# Side-chain choices in a minibinder against an Arthrobacter DUF4352 protein

The target was a DUF4352 domain-containing protein from Arthrobacter, and the sequence used may represent a single domain of it.

Target sequence: MDRGDTAEERVPADRAAFDSVVRYADGVTVETTDFSIGTVDGEGSGVVAGAPYVVFTVSIRNGSLTDLDLSAVVPTLQQGAVAGAPLYEGMDVADFSGVVAPGGTATARYAFQLPGEGSEAALYLDLDGVHAPAVFSGLLP

The binding site spanned strands and loops. The target's strands presented hydrophobic Val74 and Pro75 along with acidic Asp126. Its loops supplied small residues such as Ser45, Gly46, Ala72 and Ala85, the rings of Pro86 and Tyr88, and the acidic groups of Glu89, Asp95 and Asp128. The binder, 79 residues long, met this surface mainly through two helices.

Starting binder sequence: SRFLIVTLDPEKGIILSIRYNGLTEKDIEIVKRIADPIAKRMAQGNKSEQLILKETLENQLRAAFPWIDLIEVILEVNN

Predicted starting complex, target first:
């Protein structure tokens, strides 16, 4: 039995504040930086004019001993009980796109419309379906 | 109504489609960008994960297009 490869190693300890680091026991870490808050001033598909939005940079370090496949990371945002719409048009969005070798780091940039439901937001990052989703929550800076 | 097919894994018989009305071609490009990573995860997941991801996709699409009265995510698994 490989005691270093248990389900508990793939569960984050707790939710993190937006300026903190989410750590998995296998050494993978996730953090968010480079927050931008604005309002949508254009019209377009999937965009509500005048709605507030947020942009984050997400950084994932593969501190584990195996390759980390980030080709299908699923980011979601909620504010209260309502999902924020992901934004693309007019945004400098950059998805994760590949496999990160042990010791490597990858970054992505995501934008979401803020639905305005409540004062706290939660960003969920489902890395690969093997690691439990990383959760950042709290007031946006 | 119209359908957009997001074929994930034809060898496993997994087909994801989106039933909608009133979306433009630009809207469909946004739908594809929202759906693609979720669809890839559905292809890798079990039934329980697929149902959660289906609901996630429906929620994101409805948030992105709140003026559209028909957006339905359809997952077919044919084995």
């Amino acid at each position: 039995m490989d005691r270093g490869d248990t389900a508990e190693e793939r569960v984050p300890a707790d939710r993190a504040a937006f300026d903190s680091v989410v750590r998995y026991a296998d050494g993978v870490t996730v953090e968010t930086t480079d927050f931008s808050i604005g309002t949508v001033d254009g019209e377009g598909s999937g965009v509500v004019a005048g709605a507030p939005y947020v942009v984050f940079t997400v950084s994932i370090r593969n501190g584990s001993l195996t390759d980390l496949d980030l080709s299908a990371v699923v980011p979601t945002l909620q504010q209260g009980a309502v999902a924020g719409a992901p934004l693309y048009e007019g945004m400098d969005v950059a998805d994760f796109s590949g496999v990160v070798a042990p010791g490597g780091t990858a970054t992505a940039r995501y934008a979401f419309q803020l639905p305005g439901e409540g004062s706290e937001a939660a960003l969920y990052l489902d890395l690969d379906g093997v690691h439990a989703p990383a959760v950042f929550s709290g007031l946006l800076p | 109504s119209r359908f957009l097919i997001v074929t994930l894994d034809p060898e496993k018989g997994i087909i994801l489609s989106i039933r909608y009305n009133g979306l433009t071609e630009k809207d469909i490009e946004i739908v594809k960008r929202i759906a693609d990573p979720i669809a890839k995860r559905m292809a890798q997941g079990n039934k329980s994960e697929q149902l959660i991801l289906k609901e996630t996709l429906e929620n994101q699409l409805r948030a992105a297009f709140p003026w559209i009265d028909l957006i339905e995510v359809i997952l077919e698994v044919n084995n």

All structures and binding outcomes described here were computed rather than measured. Each round tested an edit against the parent sequence, meaning the best design up to that point, and only edits that improved on it were carried forward.

## The early turns of the helices

Round 1 made the edit Lys26→Asn in helix 1, where the lysine had formed a salt bridge with target Glu89. With Asn26 in place, the binder was predicted to roughly match the parent sequence. The shorter, neutral side chain gave up the bridge and only grazed target Ser45. The ion pair probably contributed little, as is common where water competes for the charges.

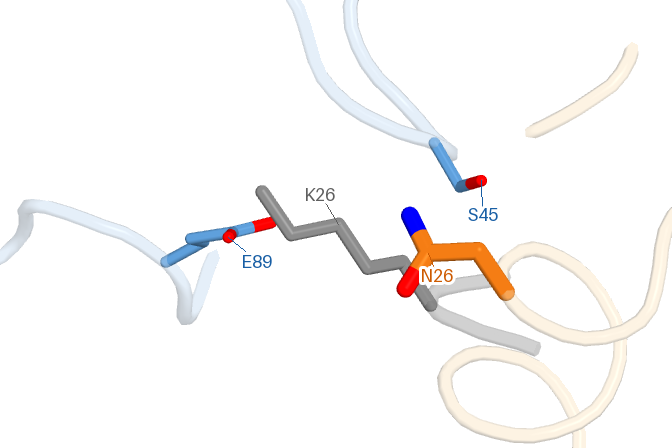
Lys26→Asn, with the old side chain in gray, the new one in orange, and target Ser45 and Glu89 in blue. These views use one predicted model apiece and draw its polar contacts as dashes; a bond that most other predictions lack is treated as absent in the text.

Round 2 tested Ser48→Asp near the start of helix 2, where the serine had no lasting contact with the target. Introducing the aspartate greatly increased predicted affinity, and the edit became part of the parent sequence. Asp48 made no steady contact either, but packing appeared elsewhere: binder Lys26 against target Ser45, binder Arg41 against target Asp126, and binder Ala64 against target Gly46. A negative charge suits the amino end of a helix, so the benefit may have come indirectly, from a better-settled helix 2.

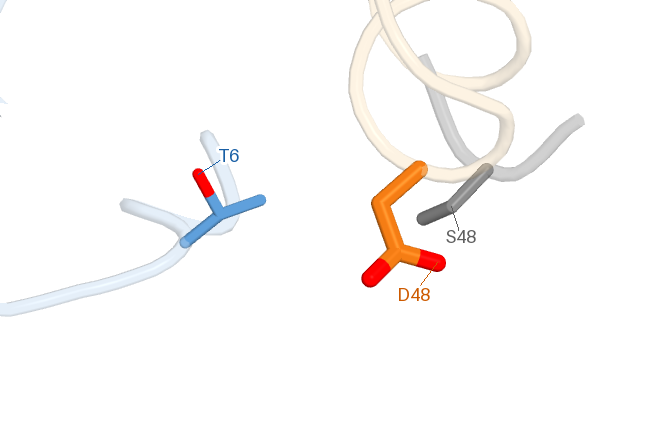
Ser48→Asp in the binder, shown with target Thr6.

## The loops on either side of helix 2

In round 3, Pro66→Ala replaced a loop proline that had rested against target Val48. The resulting complex was expected to be much less stable. Ala66 had no regular partner, and the binder also lost packing from Lys26 and Ile30 onto target Ser45 and from Ala64 onto target Gly46. Proline restricts its own backbone, so it may have shaped this part of the binder besides supplying a contact.

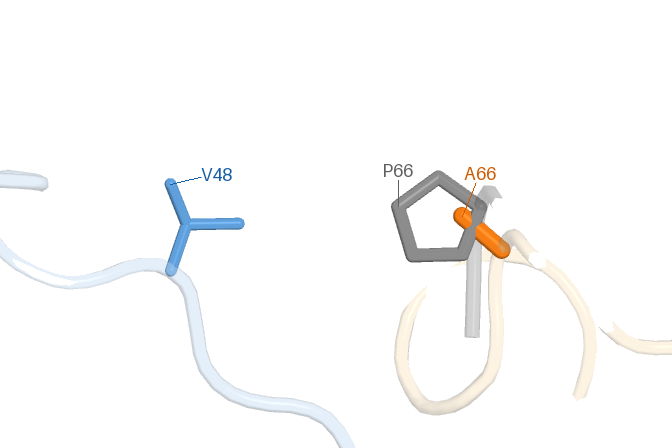
Pro66→Ala in the binder, shown with target Val48.

Round 4 placed Asn46→His in the loop between the helices, where the asparagine had brushed target Thr6. With His46, the binder underperformed the parent sequence in the prediction. The ring only skimmed target Glu8 and Gly129, binder Lys26 lost its packing against target Ser45, and binder Glu49 came close to target Asp126. Repulsion between those last two acids may have contributed.

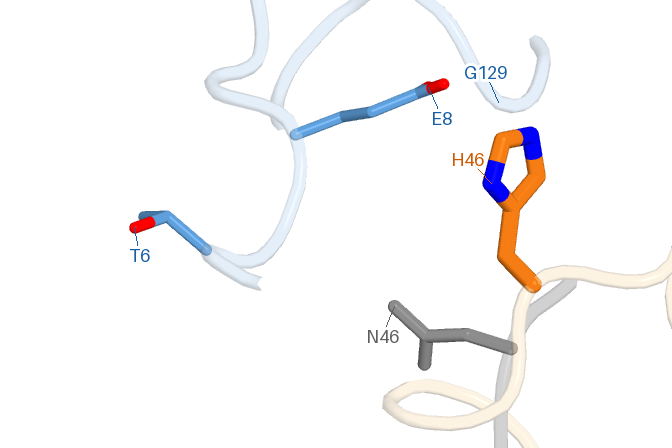
Asn46→His, with target Thr6, Glu8 and Gly129.

## Helix 1 beside target Ala72 and Asp126

Round 5 brought Lys40→Gly, at a helix 1 position that had leaned on target Ala72. Introducing glycine decreased the computed affinity. Gly40 hardly reached that alanine, and a backbone hydrogen bond between binder Arg33 and target Tyr88 disappeared. Glycine removes packing surface and tends to loosen a helix, and either effect could have mattered.

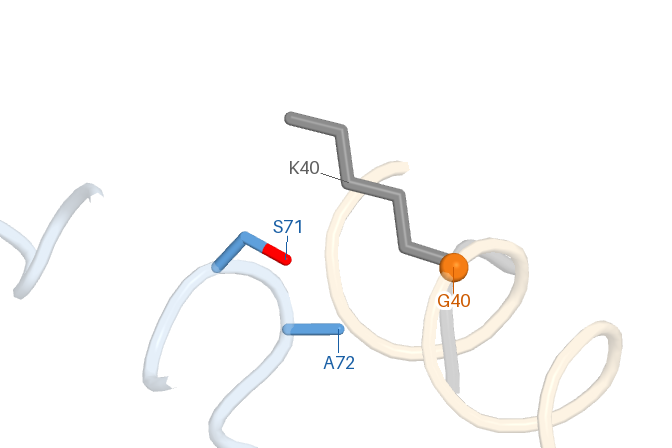
Lys40→Gly, with target Ser71 and Ala72.

Round 6 exchanged the same lysine, which lay against target Ala72, through Lys40→Arg. The modelled complex was about as stable as before. Arg40 kept that packing, hydrogen-bonded to the backbone of target Ser71 and formed a salt bridge with target Asp95, while binder Lys26 stopped packing against target Ser45. The added polar contacts brought no net gain, perhaps because they only repaid the cost of shedding water.

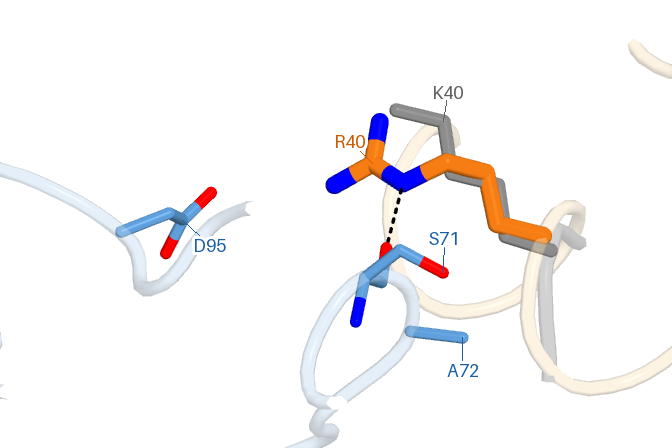
Lys40→Arg, with target Ser71, Ala72 and Asp95.

Round 7 tested Arg41→Leu. The arginine had packed against target Val74, Asp126 and Asp128, making a salt bridge to Asp126 and a hydrogen bond to the backbone of Asp128, although it also lay near positively charged target Arg10. With Leu41 in place, the binder was predicted to fall far below the parent sequence. Leucine packed against the same residues but made neither polar bond. The binder gained contacts from Lys26 to target Glu89 and from Gln44 to target Gly129, and lost the Arg33 backbone bond to target Tyr88 and the Ala64 packing against target Gly46. Hydrophobic contact alone seemed insufficient for this acidic patch.

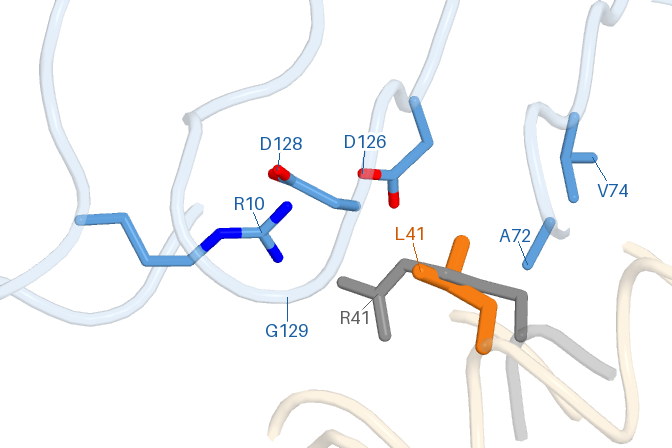
Arg41→Leu, with target residues including Arg10, Val74, Asp126 and Asp128.

In round 8, Arg41→Glu reversed the charge that had paired with target Asp126. Introducing glutamate sharply decreased predicted affinity. The variant could not be placed on the target with confidence, so its contacts were unknown. Repulsion from target Asp126 and Asp128 was a plausible cause.

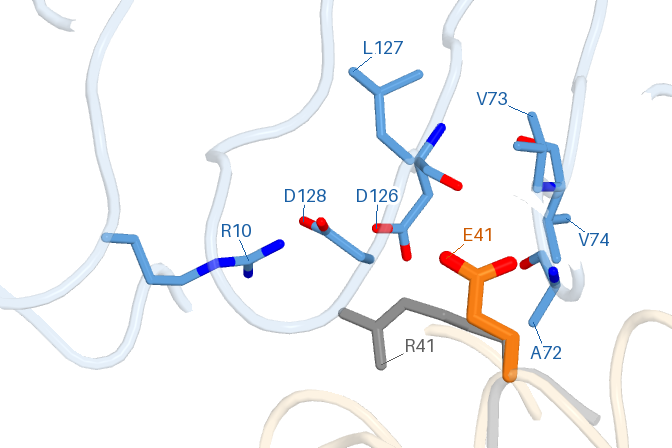
Arg41→Glu laid onto the earlier design's pose, with target residues including Arg10, Val74, Asp126 and Asp128.

Round 9 returned to the binder lysine beside target Ala72 with Lys40→Ile. This complex was expected to be far less stable. Ile40 still packed against the alanine, now joined by binder Pro37. Binder Arg41 gained a hydrogen bond to the backbone of target Asp126 but came away from target Val74. The binder also lost its Lys26 packing against target Ser45 and its Arg33 backbone bond to target Tyr88. Taken with glycine and arginine, the result suggested that position 40 preferred a long, positive, helix-friendly side chain, and that branching near the backbone disturbed its neighbours.

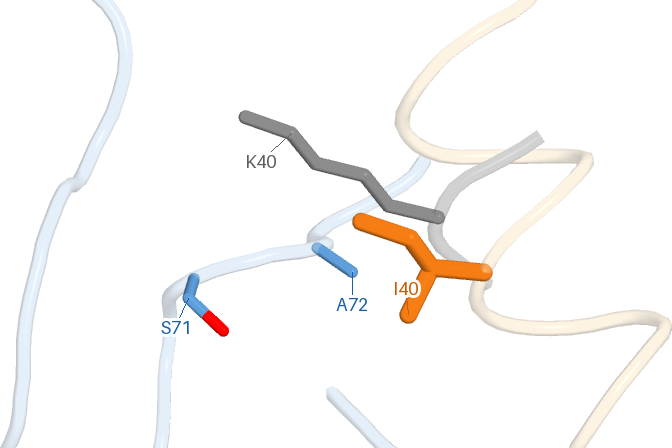
Lys40→Ile, with target Ser71 and Ala72.

## Around target Tyr88 and Gly46

Round 10 made Arg33→Met in helix 1, where the arginine had packed against target Tyr88 and shared a backbone hydrogen bond with it. With Met33 in place, the binder approximately matched the parent sequence in predicted binding. Methionine preserved both interactions, which implied that a long, flexible chain could serve the tyrosine without carrying a charge.

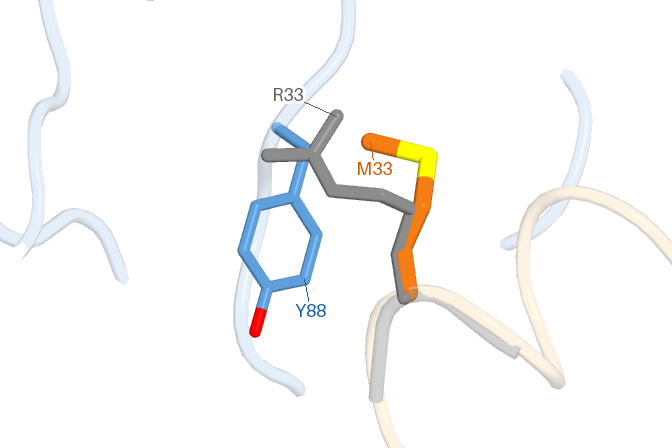
Arg33→Met in the binder, shown with target Tyr88.

Round 11 tested Ala64→Gln in helix 2, where the alanine had sat against target Gly46. Introducing glutamine greatly decreased the modelled affinity. Gln64 nevertheless kept that contact, hydrogen-bonded to the glycine's backbone and reached target Ala85, while binder Arg33 lost its backbone bond to target Tyr88. These contacts did not explain so large a drop. Possibly the close approach to the target loop left comfortable room only for a small residue.

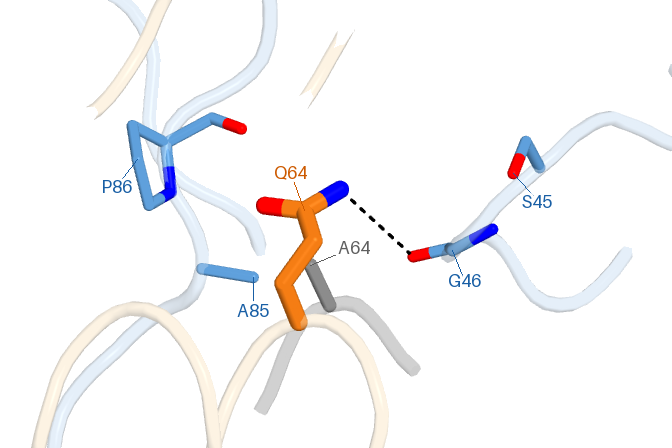
Ala64→Gln, with target Ser45, Gly46, Ala85 and Pro86.

## Near target Asp126 to Gly129

In round 12, Ile52→Tyr enlarged a helix 2 residue that had no persistent target contact. The complex was predicted to be much less stable. Tyr52 made only glancing contact with target Asp126, but the interface shifted. Binder Pro37, Arg41 and Gln60 gained contacts with target Ala72, Asp126 and Thr76, respectively, while binder Arg33 lost its backbone bond to target Tyr88 and binder Ala64 left target Gly46. The bulky ring may have altered how the helices sat.

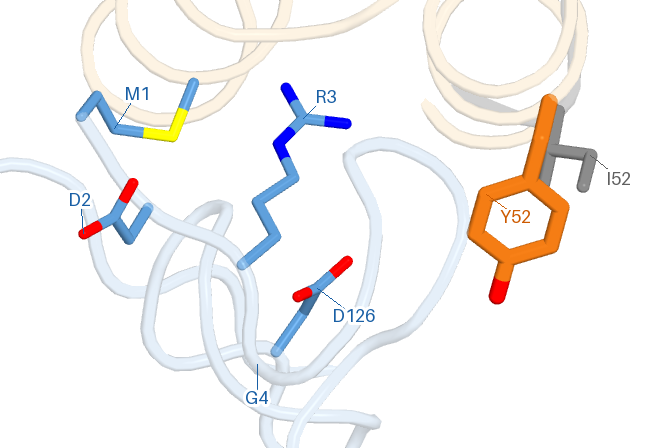
Ile52→Tyr, with target Met1 through Gly4 and Asp126.

Round 13 applied Arg41→Met to the residue that had lain across target Val74, Asp126 and Asp128. With Met41, the binder was computed to underperform the parent sequence. Methionine packed against those residues and target Ala72 but lacked the arginine's polar bonds. Binder Gln44 gained a hydrogen bond to target Gly129, and binder Arg33 lost its bond to target Tyr88. The penalty was smaller than with leucine or glutamate, perhaps because methionine mimicked arginine's flexible stem, though not its charge.

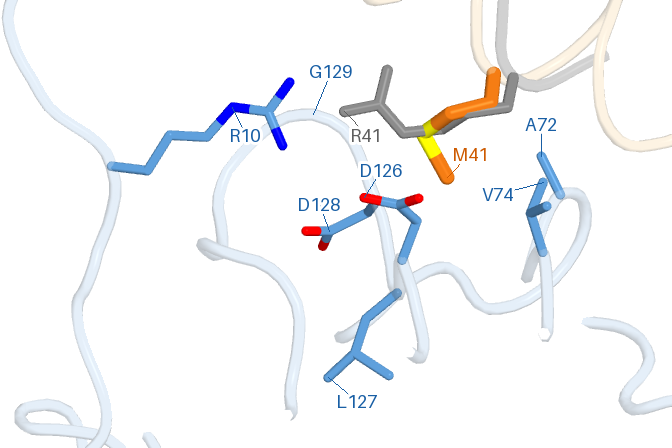
Arg41→Met, with target residues including Ala72, Val74, Asp126 and Asp128.

Round 14 tested Gln44→Leu late in helix 1, where the glutamine had lightly touched target Ser71, Ala72, Asp128 and Gly129. Introducing leucine left predicted affinity essentially unchanged. Leu44 merely brushed target Ala72, so the glutamine's amide appeared dispensable in this parent sequence.

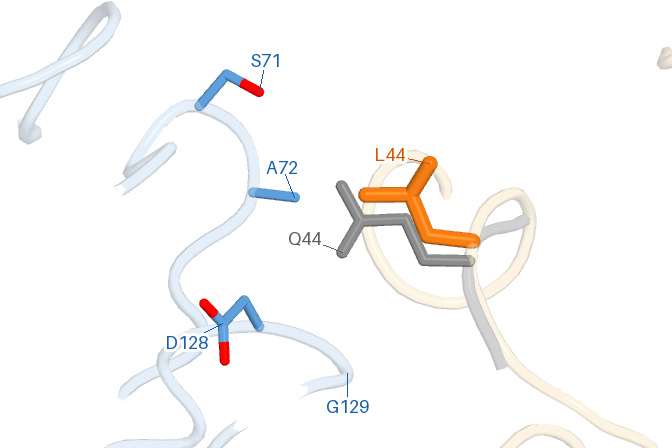
Gln44→Leu, with target Ser71, Ala72, Asp128 and Gly129.

## Along the faces of the helices

Round 15 made Pro37→Tyr within helix 1, where the proline had skimmed target Ala72, Val73 and Val74. The complex was expected to be less stable. Tyr37 packed against target Val74, but the backbone bond between binder Arg33 and target Tyr88 was lost. Proline often bends a helix, and that shape may have suited the site better than added aromatic bulk.

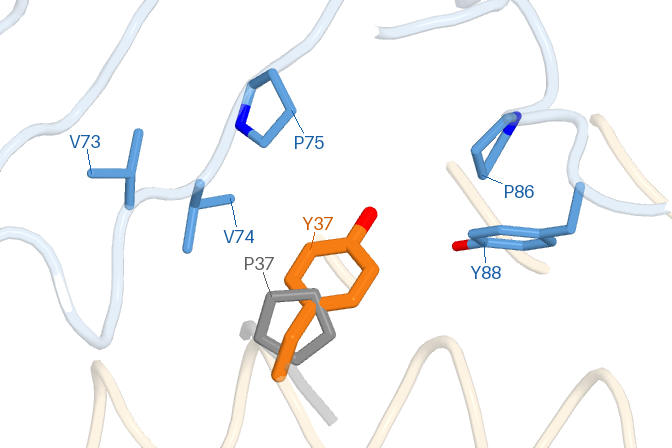
Pro37→Tyr, with target Val73, Val74, Pro75, Pro86 and Tyr88.

In round 16, Lys32→Glu reversed a helix 1 charge that had no steady partner on the target. With Glu32 in place, the binder was predicted to be about level with the parent sequence. The glutamate also stayed out of the interface, which probably explained why either charge was tolerated.

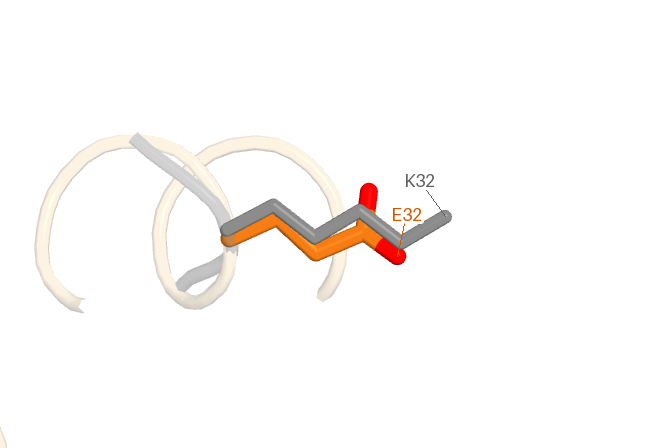
Lys32→Glu, with no target residue near enough to be drawn.

Round 17 tested Gln44→Gly, removing the side chain that had grazed target Ser71, Ala72, Asp128 and Gly129. Introducing glycine greatly decreased the computed affinity. Gly44 had no lasting contact, and binder Ala64 left target Gly46, although binder Arg41 gained a hydrogen bond to the backbone of target Asp126. Since leucine had been tolerated, the likelier problem was a loosened end of helix 1: glutamine and leucine both favor helices, whereas glycine does not.

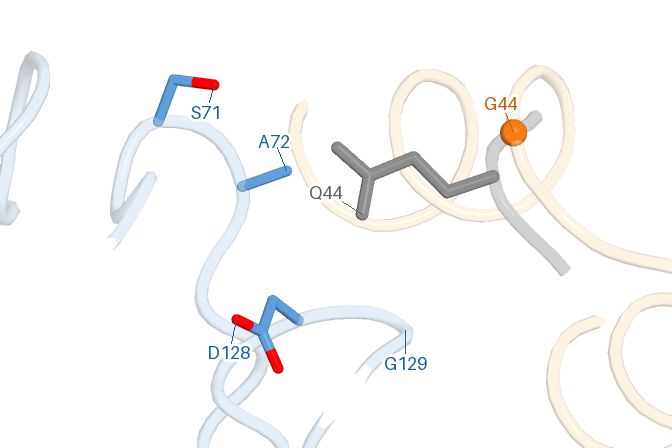
Gln44→Gly, with target Ser71, Ala72, Asp128 and Gly129.

In round 18, Ile52→Val trimmed the helix 2 isoleucine, which had no regular target partner. The modelled complex remained about as stable as before. Val52 likewise made no steady contact. Set beside the tyrosine result, this suggested that the position needed a compact hydrophobic residue, perhaps for the binder's own packing.

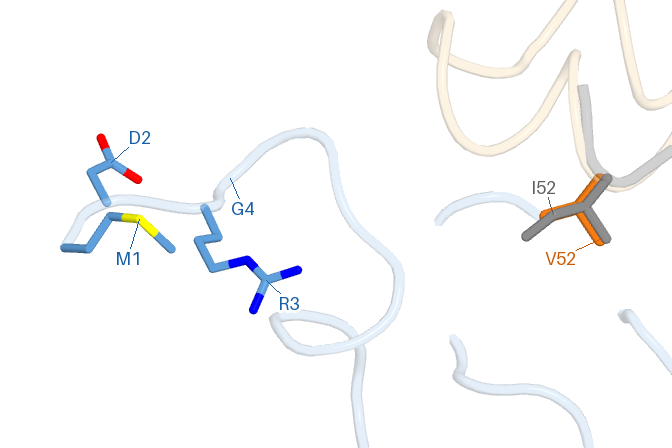
Ile52→Val, with target Met1, Asp2, Arg3 and Gly4.

Round 19 made Ile38→Val in helix 1, where the isoleucine had rested on target Val74. With Val38 in place, the binder was predicted to outperform the parent sequence, and the edit was kept. Valine maintained that contact. Binder Arg33 gained a salt bridge with target Asp95, and binder Gln44 packed against target Asp128 and hydrogen-bonded to the backbone of target Gly129. In exchange, the binder lost Lys26 packing against target Ser45, Gln60 packing against target Pro86, and the Arg33 backbone bond to target Tyr88. The smaller side chain may have let helix 1 settle differently. The Tyr88 bond had also vanished in many poorer variants, so its loss alone was an unreliable guide.

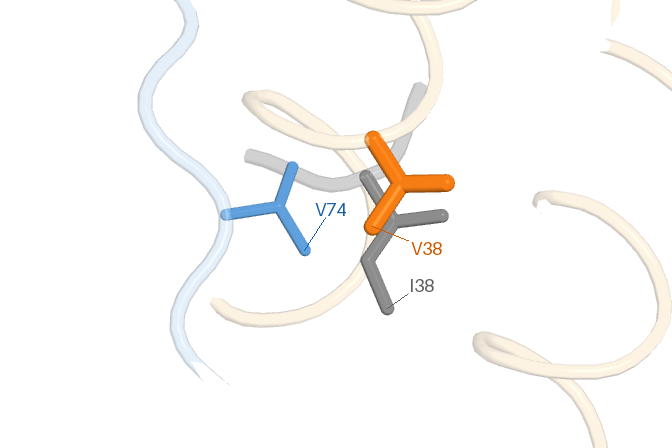
Ile38→Val in the binder, shown with target Val74.

## The interface as a whole

The best-ranked design of the series carried Ser48→Asp and Ile38→Val. Its predicted binding was far better than that of the starting design, and its interface was modelled with confidence.

Final binder sequence: SRFLIVTLDPEKGIILSIRYNGLTEKDIEIVKRIADPVAKRMAQGNKDEQLILKETLENQLRAAFPWIDLIEVILEVNN

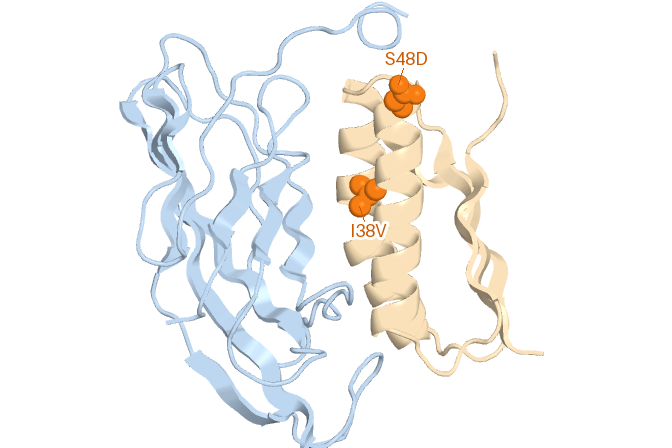
The whole final complex, with the target in pale blue, the binder in pale orange, and the side chains that differ from the start as orange spheres.

The predictions favored a binder whose helix 1 combined hydrophobic packing with well-placed positive charge. Binder Arg41 paired with target Asp126 and was preferred to every replacement tried. Binder Val38 suited target Val74 better than isoleucine did, while binder Ile30 and Ile34, which were never varied, covered target Tyr88. Position 40 accepted lysine or arginine against target Ala72, and position 33 accepted arginine or methionine against target Tyr88, though methionine was tested only before the salt bridge to target Asp95 appeared. Near target Gly46 and Val48, the predictions favored the binder's small Ala64 and rigid Pro66.

Among the binder's supporting positions, they favored aspartate at 48, a helix-forming residue at 44, a compact hydrophobic one at 52, and the retention of Pro37 and Asn46. Positions 26 and 32 tolerated the changes tried. The edits to avoid, by these predictions, were a neutral or acidic residue at 41, glycine at 40 or 44, isoleucine at 40, loss of the proline at 66, and added bulk at 37, 46, 52 or 64, even where the larger side chain made new contacts.